Scientist: How can an antibody grip a site where acidic side chains, costly to strip of water, sit beside hydrophobic ones? The target is a 4Fe-4S dicluster domain-containing protein from uncultured Roseibium sp.: MTLVITSTCIDVKDGVCTTVCPVDCIYEGERMFYIHPTECIECGMCESICPVDAIRYADEVEDEQRPFLALNEAAFLGGSGTVEEPGGWKKGDKPLKDPDELSVLVKRYSKEEVV

The starting Fv is: VH: EVQLVESGGGVVQPGGSLRLSCVASGFTFSDYNMNWVRQAPGKGLEWVAFVRNKRNLKYYAESVRGRFTISRDDSKNTVFLQMDSLRPEDTAIYYCAKESFLEGPDRLTPLMDHWGQGTLVTVSS VL: QSALTQPASVSGSPGQSITISCTGTSSDTGLFFYLSWYRQHPGEAPKAIIFDVSSRPSGISNRFSGSKFGNTASLTISGLQAEDEADYYCAAHLSDRNRLFGGGTKVTVL

In silico complex, binder last:
């Protein structure tokens, strides 16, 4: 069980969540931040402070945001296809590569209400 | 000046119900998380319930889960605690507390930085 | 099985320093993320005096200091005064779903 970053972080990347994480398990990606699924201790402070309300406990993610459960894990898959544990994020670290699935999700959320 | 004023306490029989209110002033209520914390006579502090600002997320201590419901009305600057199926062990002073994030040495840190004076709930026959 | 253990009471004479301990279990090293201390005078609400192990909120005397070593946090009151007679609680924010207070320590000024 973990916390998960969802759609409102995309292209916002506020980053205040990293300032409260006691285990540094929130990693910068290219277009959003990602929470490591096994380094996270579920303290919830990142959810409480996020100004764009992007973060959820995994068991409380809305149905339409559930693809982000797999997306946050996917950001940590190495060439071996297993979840790698980088050992913590520090400001200035090279951003993780966004999972390819992010571009699909971005299309879903950029599909305008201008219909 | 920040003020939190609890009300709604009283004497009730086991199995009864009470609804506590906490009216806030002196800060932008909708920007802050709120908690209920109780203290049985002669005993220590026990966290009871939490409600998030701006989103309807609620969490409870295991001892009250399924019996108590926290809620908030931001238009009235009020947090509520509905207490059902009351038991003698629920006898306590109930405080509401405002939660802020303060800058610590390494990171922002949550703190219950303002408390009301409490309201007494007595559950006995 | 998270718990914060405090001594039931501590006493000291005016002008002395006293220390109140707050110990988690050996498996609970994460309990001291976001550790705070509250003071409660008789008949009054608790008041925050220390946050983040060692920081003081605005208006709290520098006679109050906090520290941590291993699974034990400590609150030290230097230059003990009669007004310091109160109950003191450590608190840990385990998660938004679970917050924990120590059992409390009664401080008596002799």
């Amino acid at each position: 069980m973990t916390l998960v970053i969802t759609s409102t972080c995309i292209d916002v990347k506020d980053g205040v969540c990293t300032t409260v994480c006691p285990v540094d398990c929130i990693y910068e990606g290219e277009r959003m931040f990602y929470i490591h699924p096994t380094e996270c201790i579920e303290c919830g402070m990142c959810e409480s402070i996020c100004p764009v309300d992007a973060i959820r406990y995994a068991d409380e993610v809305e149905d339409e945001q559930r693809p982000f459960l797999a997306l946050n894990e996917a950001a940590f898959l190495g060439g071996s296809g297993t979840v790698e544990e980088p050992g913590g994020w520090k400001k200035g670290d090279k951003p993780l590569k966004d999972p390819d699935e992010l571009s699909v999700l971005v299309k879903r959320y950029s599909k305008e209400e201008v219909v | 000046e920040v003020q939190l004023v609890e009300s709604g306490g009283g004497v009730v029989q086991p199995g009864g119900s009470l609804r506590l209110s906490c009216v806030a002033s002196g800060f932008t209520f909708s920007d802050y998380n709120m908690n209920w914390v109780r203290q049985a006579p002669g005993k220590g502090l026990e966290w009871v319930a939490f409600v998030r600002n701006k989103r309807n997320l609620k969490y409870y201590a295991e001892s009250v889960r399924g019996r108590f419901t926290i809620s908030r009305d931001d238009s009235k600057n009020t947090v509520f605690l509905q207490m059902d199926s009351l038991r003698p062990e629920d006898t306590a002073i109930y405080y509401c507390a405002k939660e802020s994030f303060l800058e610590g040495p390494d990171r922002l840190t949550p703190l219950m930085d303002h408390w009301g004076q409490g309201t007494l709930v007595t559950v006995s026959s | 099985q998270s718990a914060l253990t405090q001594p039931a009471s501590v006493s000291g004479s005016p002008g002395q320093s006293i220390t109140i301990s707050c110990t988690g279990t050996s498996s609970d090293t994460g309990l001291f993320f976001y550790l705070s201390w509250y003071r409660q005078h008789p008949g009054e609400a608790p008041k925050a005096i220390i946050f983040d192990v060692s920081s003081r909120p605005s208006g709290i005397s520098n006679r109050f200091s906090g520290s941590k070593f291993g699974n034990t946090a400590s609150l030290t009151i230097s230059g003990l005064q009669a007004e310091d007679e109160a109950d003191y609680y450590c608190a840990a924010h385990l998660s938004d779903r679970n917050r924990l207070f120590g059992g409390g320590t009664k401080v008596t000024v002799l």

Colleague: All structures and outcomes here are computed, without experimental confirmation. H: and L: mark the binder's heavy and light chains, and target residues go unprefixed. Numbering is sequential along each chain. Each step is compared with the baseline, the best design so far.

Scientist: H:R52 in CDR-H2 salt-bridges E47 and D53, H:R107 in CDR-H3 hydrogen-bonds to C21's backbone, and L:F33 in CDR-L1 touches P22, V23 and I41. True or false: H:R52S, H:R107D and L:F33Y together would favor binding.

Colleague: False; predicted binding is far weaker. No reliable pose emerges, but losing two positive charges and adding a negative one plausibly suits this acidic site poorly.

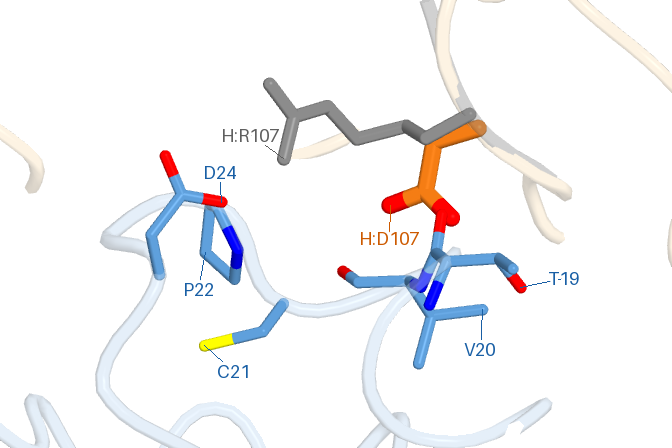
H:R107D near C21, P22 and D24, overlaid on the earlier pose, with the old side chain gray, the new orange and target residues blue. In every panel, a dashed line is a polar contact in that particular model; the description keeps to bonds found in a majority of the models.

Scientist: H:F101 in CDR-H3 covers V20, M45, S48 and I49. In CDR-L3, L:L94 grazes E42 and C43, while L:D96 hydrogen-bonds to C43 and S48. With H:R52L, H:F101R, L:L94Y and L:D96R, would binding get stronger?

Colleague: No, it is predicted to weaken. The pose is uncertain, though arginine may fit badly on H:F101's hydrophobic patch.

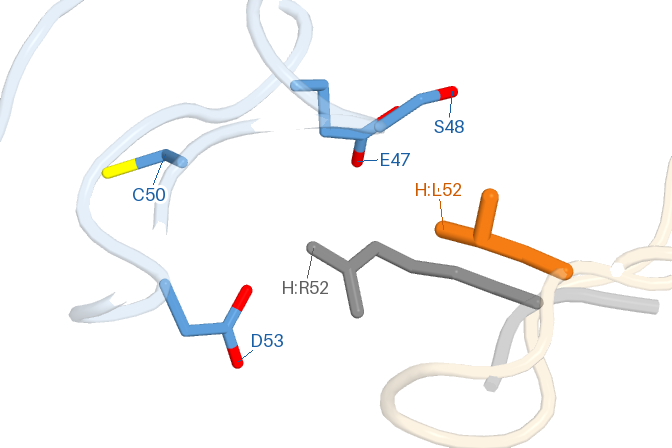
H:R52L beside E47, S48 and D53.

Scientist: L:Y34 in CDR-L1 hydrogen-bonds to V20's backbone and touches P22, C43 and M45. Is L:Y34G predicted to strengthen or weaken binding?

Colleague: Neither; it stays about the same. Glycine loses those contacts, but L:D96 gains packing against G44 and Y57, perhaps compensating.

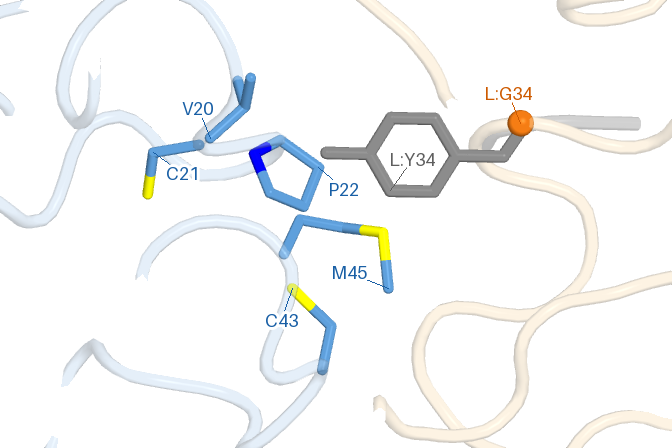
L:Y34G beside V20, P22, C43 and M45.

Scientist: True or false: enlarging that same ring with L:Y34W would favor binding.

Colleague: False; predicted binding hardly moves. Tryptophan keeps the packing without the V20 bond, and contacts elsewhere shift both ways. The position seems tolerant, and the starting design remains the baseline.

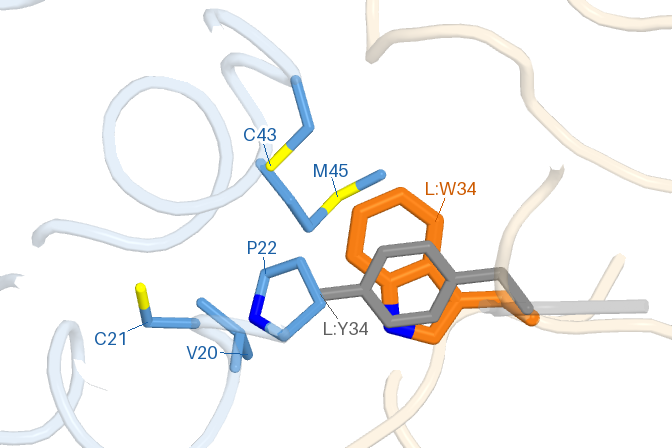
L:Y34W beside P22, C43 and M45.

Scientist: H:L57 in CDR-H2 grazes E47 and E60, and H:L108 in CDR-H3 pairs backbones with T19. With H:L57K and H:L108N, plus H:R52L replacing the salt-bridging arginine, would binding get stronger?

Colleague: Yes, predicted binding strengthens, and all three enter the baseline. H:L52 rests against E47 and S48, H:K57 salt-bridges E60, and H:N108 adds a hydrogen bond to T19. The new charge pair may offset those lost, but no change earns the credit alone.

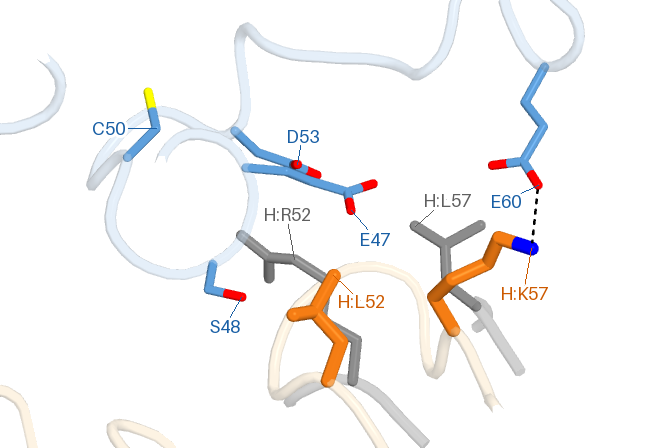
H:R52L and H:L57K near E47, S48, D53 and E60.

Scientist: In this baseline, L:D96 only brushes E42. Is L:D96Q predicted to strengthen or weaken binding?

Colleague: Predicted to strengthen it greatly, so it is kept. Glutamine hydrogen-bonds to E47, S48 and G44's backbone, while its own backbone bonds to C43 and Y57. A longer, neutral amide probably fits where E47 repels a carboxylate.

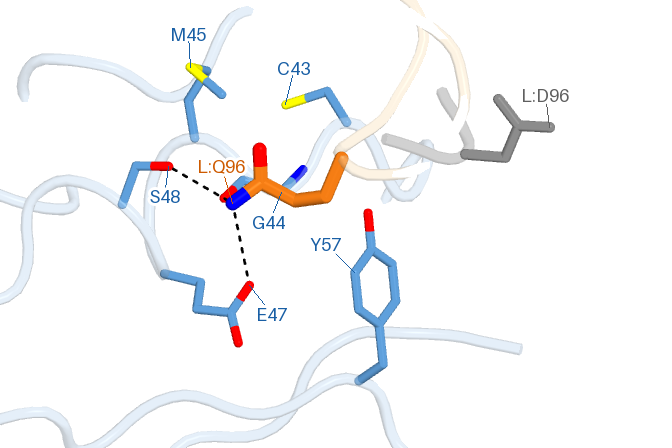
L:D96Q among C43, G44, E47, S48 and Y57, with the old binder overlaid on the new pose.

Scientist: H:K54 in CDR-H2 touches P51 and D53, and H:P110 in CDR-H3 touches M45. True or false: H:K54A and H:P110I, with H:N108L and L:Q96P replacing both new hydrogen-bonding amides, would favor binding.

Colleague: False; predicted binding falls sharply. H:A54 loses contact, while H:I110 and H:L108 keep their partners. L:P96 touches G44 and Y57 without any hydrogen bonds, a likely contributor, since proline has no donor.

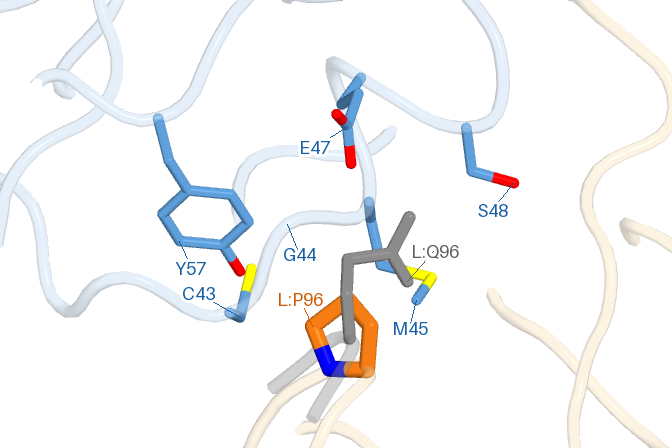
L:Q96P beside C43, G44 and Y57.

Scientist: H:Y59 in CDR-H2 hydrogen-bonds to E47 and E60 and lies against Y57. If the binder carried H:Y59M, would binding get stronger?

Colleague: No, it is predicted to weaken greatly. Methionine makes no lasting contact, and L:Q96 loses its C43 bond. Tyrosine's ring and hydroxyl seem to brace this region.

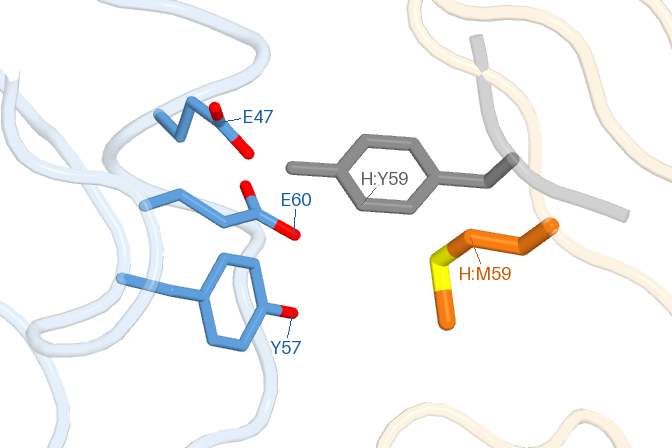
H:Y59M near E47, Y57 and E60.

Scientist: In CDR-L3, L:H93 contacts C43 and M45, L:S95 grazes E42, C43 and Y57, and L:R97 salt-bridges D59 and E60. Are L:H93L, L:S95R and L:R97K, with H:Y59R, predicted to strengthen or weaken binding?

Colleague: Predicted to weaken it greatly. H:R59 touches only Y57, L:L93 only C43, and L:R95 only I41, while L:K97 disengages. Lost bonds to the acids probably matter, despite the added positive charge.

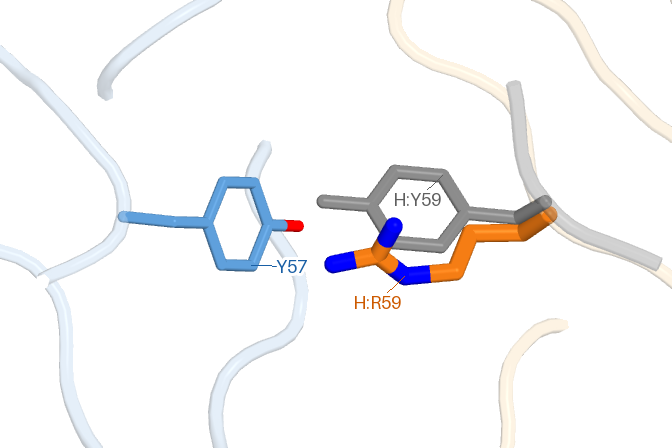
H:Y59R beside Y57, with the old binder overlaid on the new pose.

Scientist: H:N108 bonds to T19, L:Y34 to V20, and L:Q96 to E47 and its neighbors. True or false: H:N108L, L:Y34F and L:Q96P would favor binding.

Colleague: False; they are predicted to disfavor it. H:L108 and L:F34 keep their packing but each lose a hydrogen bond, and L:P96 touches only G44. Losing glutamine's network is again the suspect.

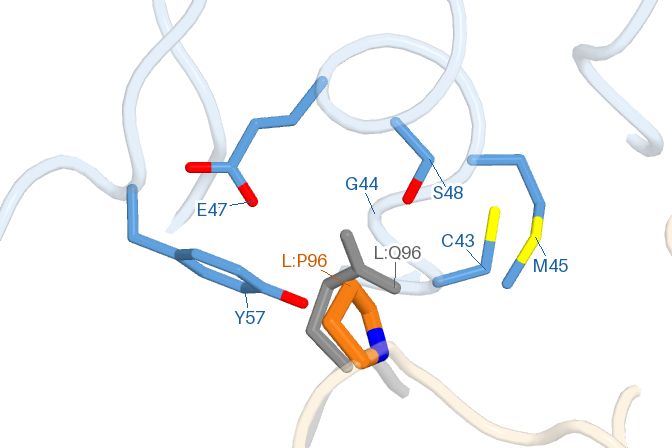
L:Q96P near G44, E47 and S48.

Scientist: H:F101 still covers V20, M45, S48 and I49. With H:F101Y, would binding get stronger?

Colleague: No, predicted binding stays about the same. The ring covers the same residues, and the hydroxyl apparently finds no partner.

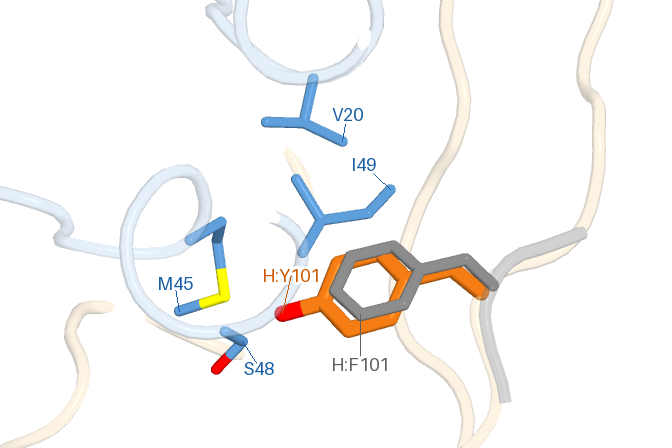
H:F101Y among V20, M45, S48 and I49.

Scientist: L:F33 currently touches P22 and I41. Is L:F33H predicted to strengthen or weaken binding?

Colleague: Neither; it stays roughly level. Histidine keeps only P22, suggesting the I41 contact is dispensable.

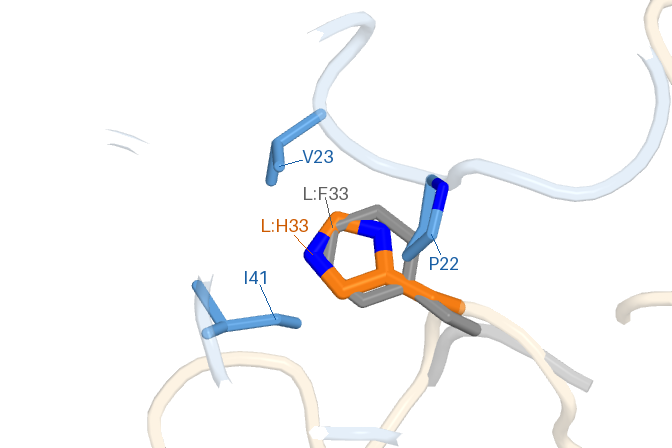
L:F33H near P22, V23 and I41.

Scientist: H:N33 in CDR-H1 bonds to S48's backbone, L:G30 in CDR-L1 skims I41, L:Y34 bonds to V20, and L:S55 in CDR-L2 has no stable contact. True or false: H:N33D, L:G30R, L:Y34F and L:S55T would favor binding.

Colleague: True, in the prediction, and all four join the baseline. H:D33 hydrogen-bonds to S48, L:R30 leans on I41, L:F34 retains the ring's packing, and L:T55 stays unengaged. The S48 and I41 contacts may help, but their effects cannot be separated.

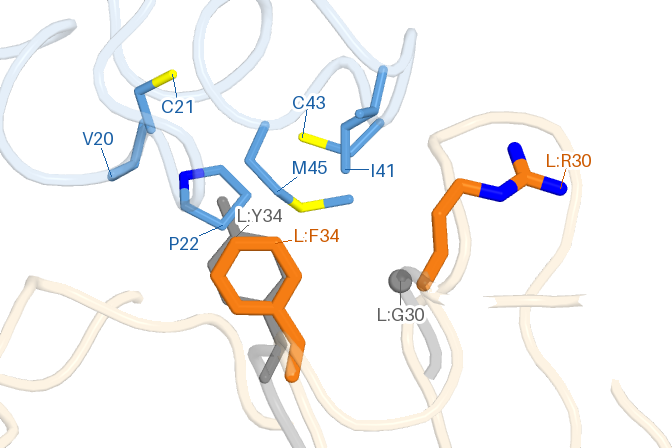
L:Y34F and L:G30R near P22, I41, C43 and M45.

Scientist: H:R55 in CDR-H2 salt-bridges E47 and D53, L:R97 pairs with D59 and E60, and L:F33 touches P22, V23 and I41. With H:R55Y, L:F33M and L:R97I, would binding get stronger?

Colleague: No, predicted binding is far weaker. H:Y55 merely touches D53, L:M33 keeps P22, and L:I97 loses contact. Removing both arginines' salt bridges is the likeliest cause.

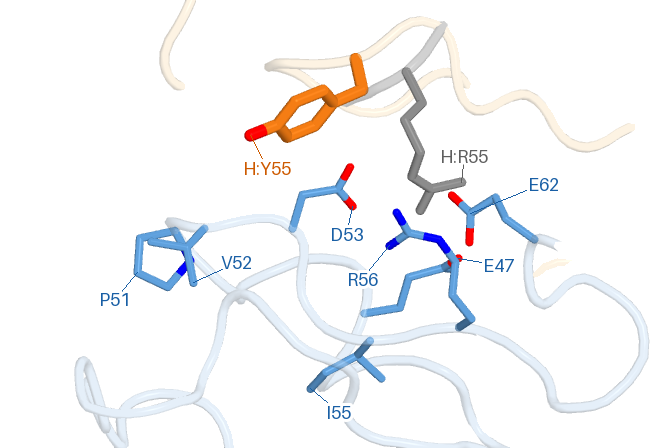
H:R55Y near E47, D53 and R56.

Scientist: H:R107 now rests against P22. Is H:R107K predicted to strengthen or weaken binding?

Colleague: Neither; it stays about the same. Lysine touches T19 instead, keeping the charge and apparently trading one modest contact for another.

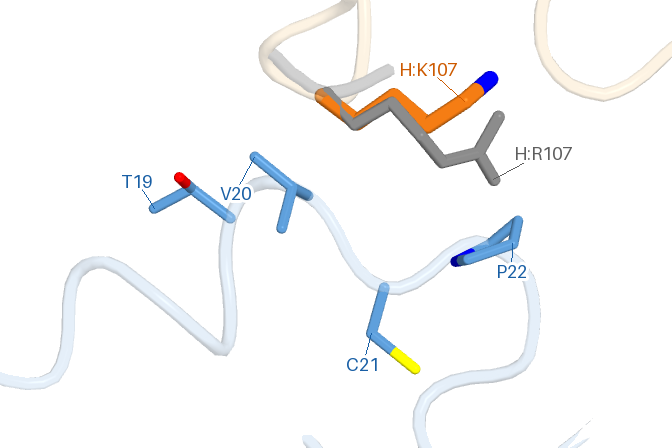
H:R107K near T19 and P22.

Scientist: H:N108 holds T19 through both backbone and side chain. True or false: H:N108L alone would favor binding.

Colleague: False; predicted binding is essentially unaffected. Leucine keeps the backbone bond and touches T19 and I49. The amide seems optional, so the earlier losses involving H:N108L probably stem from the accompanying changes.

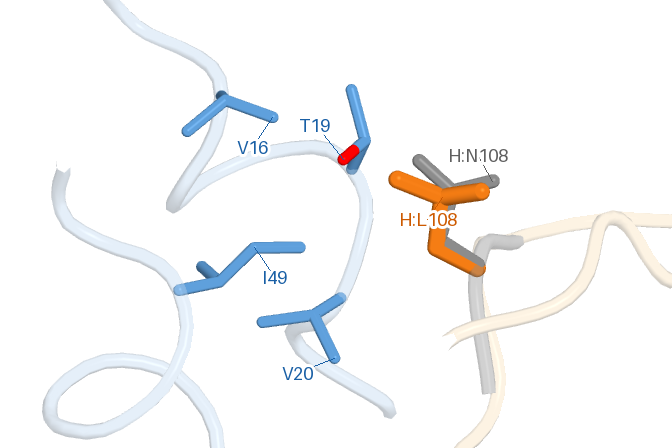
H:N108L beside T19 and I49.

Scientist: L:F33 still spans P22, V23 and I41. With L:F33V, would binding get stronger?

Colleague: No, predicted binding stays about level. Valine keeps P22, and L:R30 gains a bond to E42's backbone. A ring appears unnecessary here.

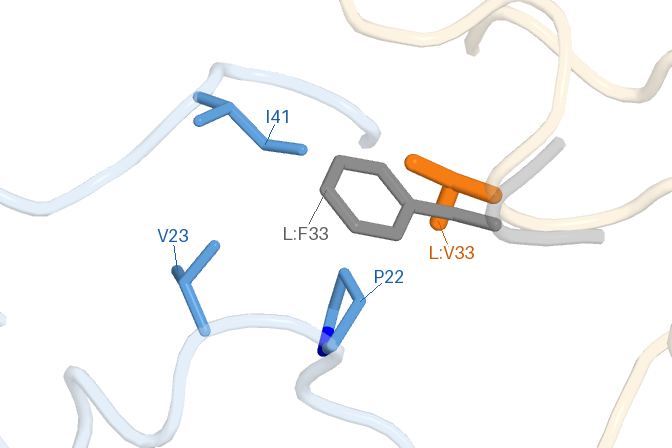
L:F33V near P22, V23 and I41.

Scientist: Which design comes out best overall?

Colleague: The one carrying H:N33D, H:R52L, H:L57K, H:L108N, L:G30R, L:Y34F, L:S55T and L:D96Q. It has a confidently modelled interface and is predicted to bind far better than the start: VH: EVQLVESGGGVVQPGGSLRLSCVASGFTFSDYDMNWVRQAPGKGLEWVAFVLNKRNKKYYAESVRGRFTISRDDSKNTVFLQMDSLRPEDTAIYYCAKESFLEGPDRNTPLMDHWGQGTLVTVSS VL: QSALTQPASVSGSPGQSITISCTGTSSDTRLFFFLSWYRQHPGEAPKAIIFDVSTRPSGISNRFSGSKFGNTASLTISGLQAEDEADYYCAAHLSQRNRLFGGGTKVTVL

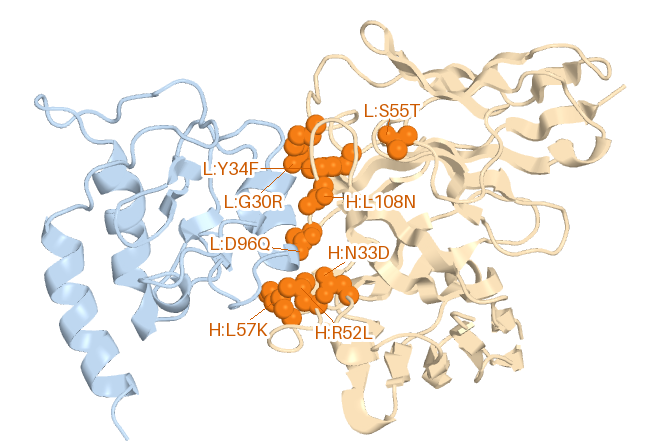
The whole final complex, with the target pale blue, the binder pale orange and side chains differing from the start as orange spheres.

Scientist: So what does this target want from a binder?

Colleague: The predictions most clearly favor a neutral amide at L:96, bonding around G44, E47 and S48, and tyrosine at H:59, reaching E47, Y57 and E60. Single changes support both. They also favor H:R55, H:K57 and L:R97 facing the acids, though that evidence comes from combined changes.

Either phenylalanine or tyrosine at H:101 covers the hydrophobic patch around M45, and either asparagine or leucine at H:108 pairs backbones with T19. L:33 and L:34 tolerate varied side chains.

The predictions argue against aspartate at L:96 and methionine at H:59. Less directly, they warn against proline at L:96 and against stripping the positive partners from D53, D59 and E60. Positive charge seems most useful where it actually reaches an acid.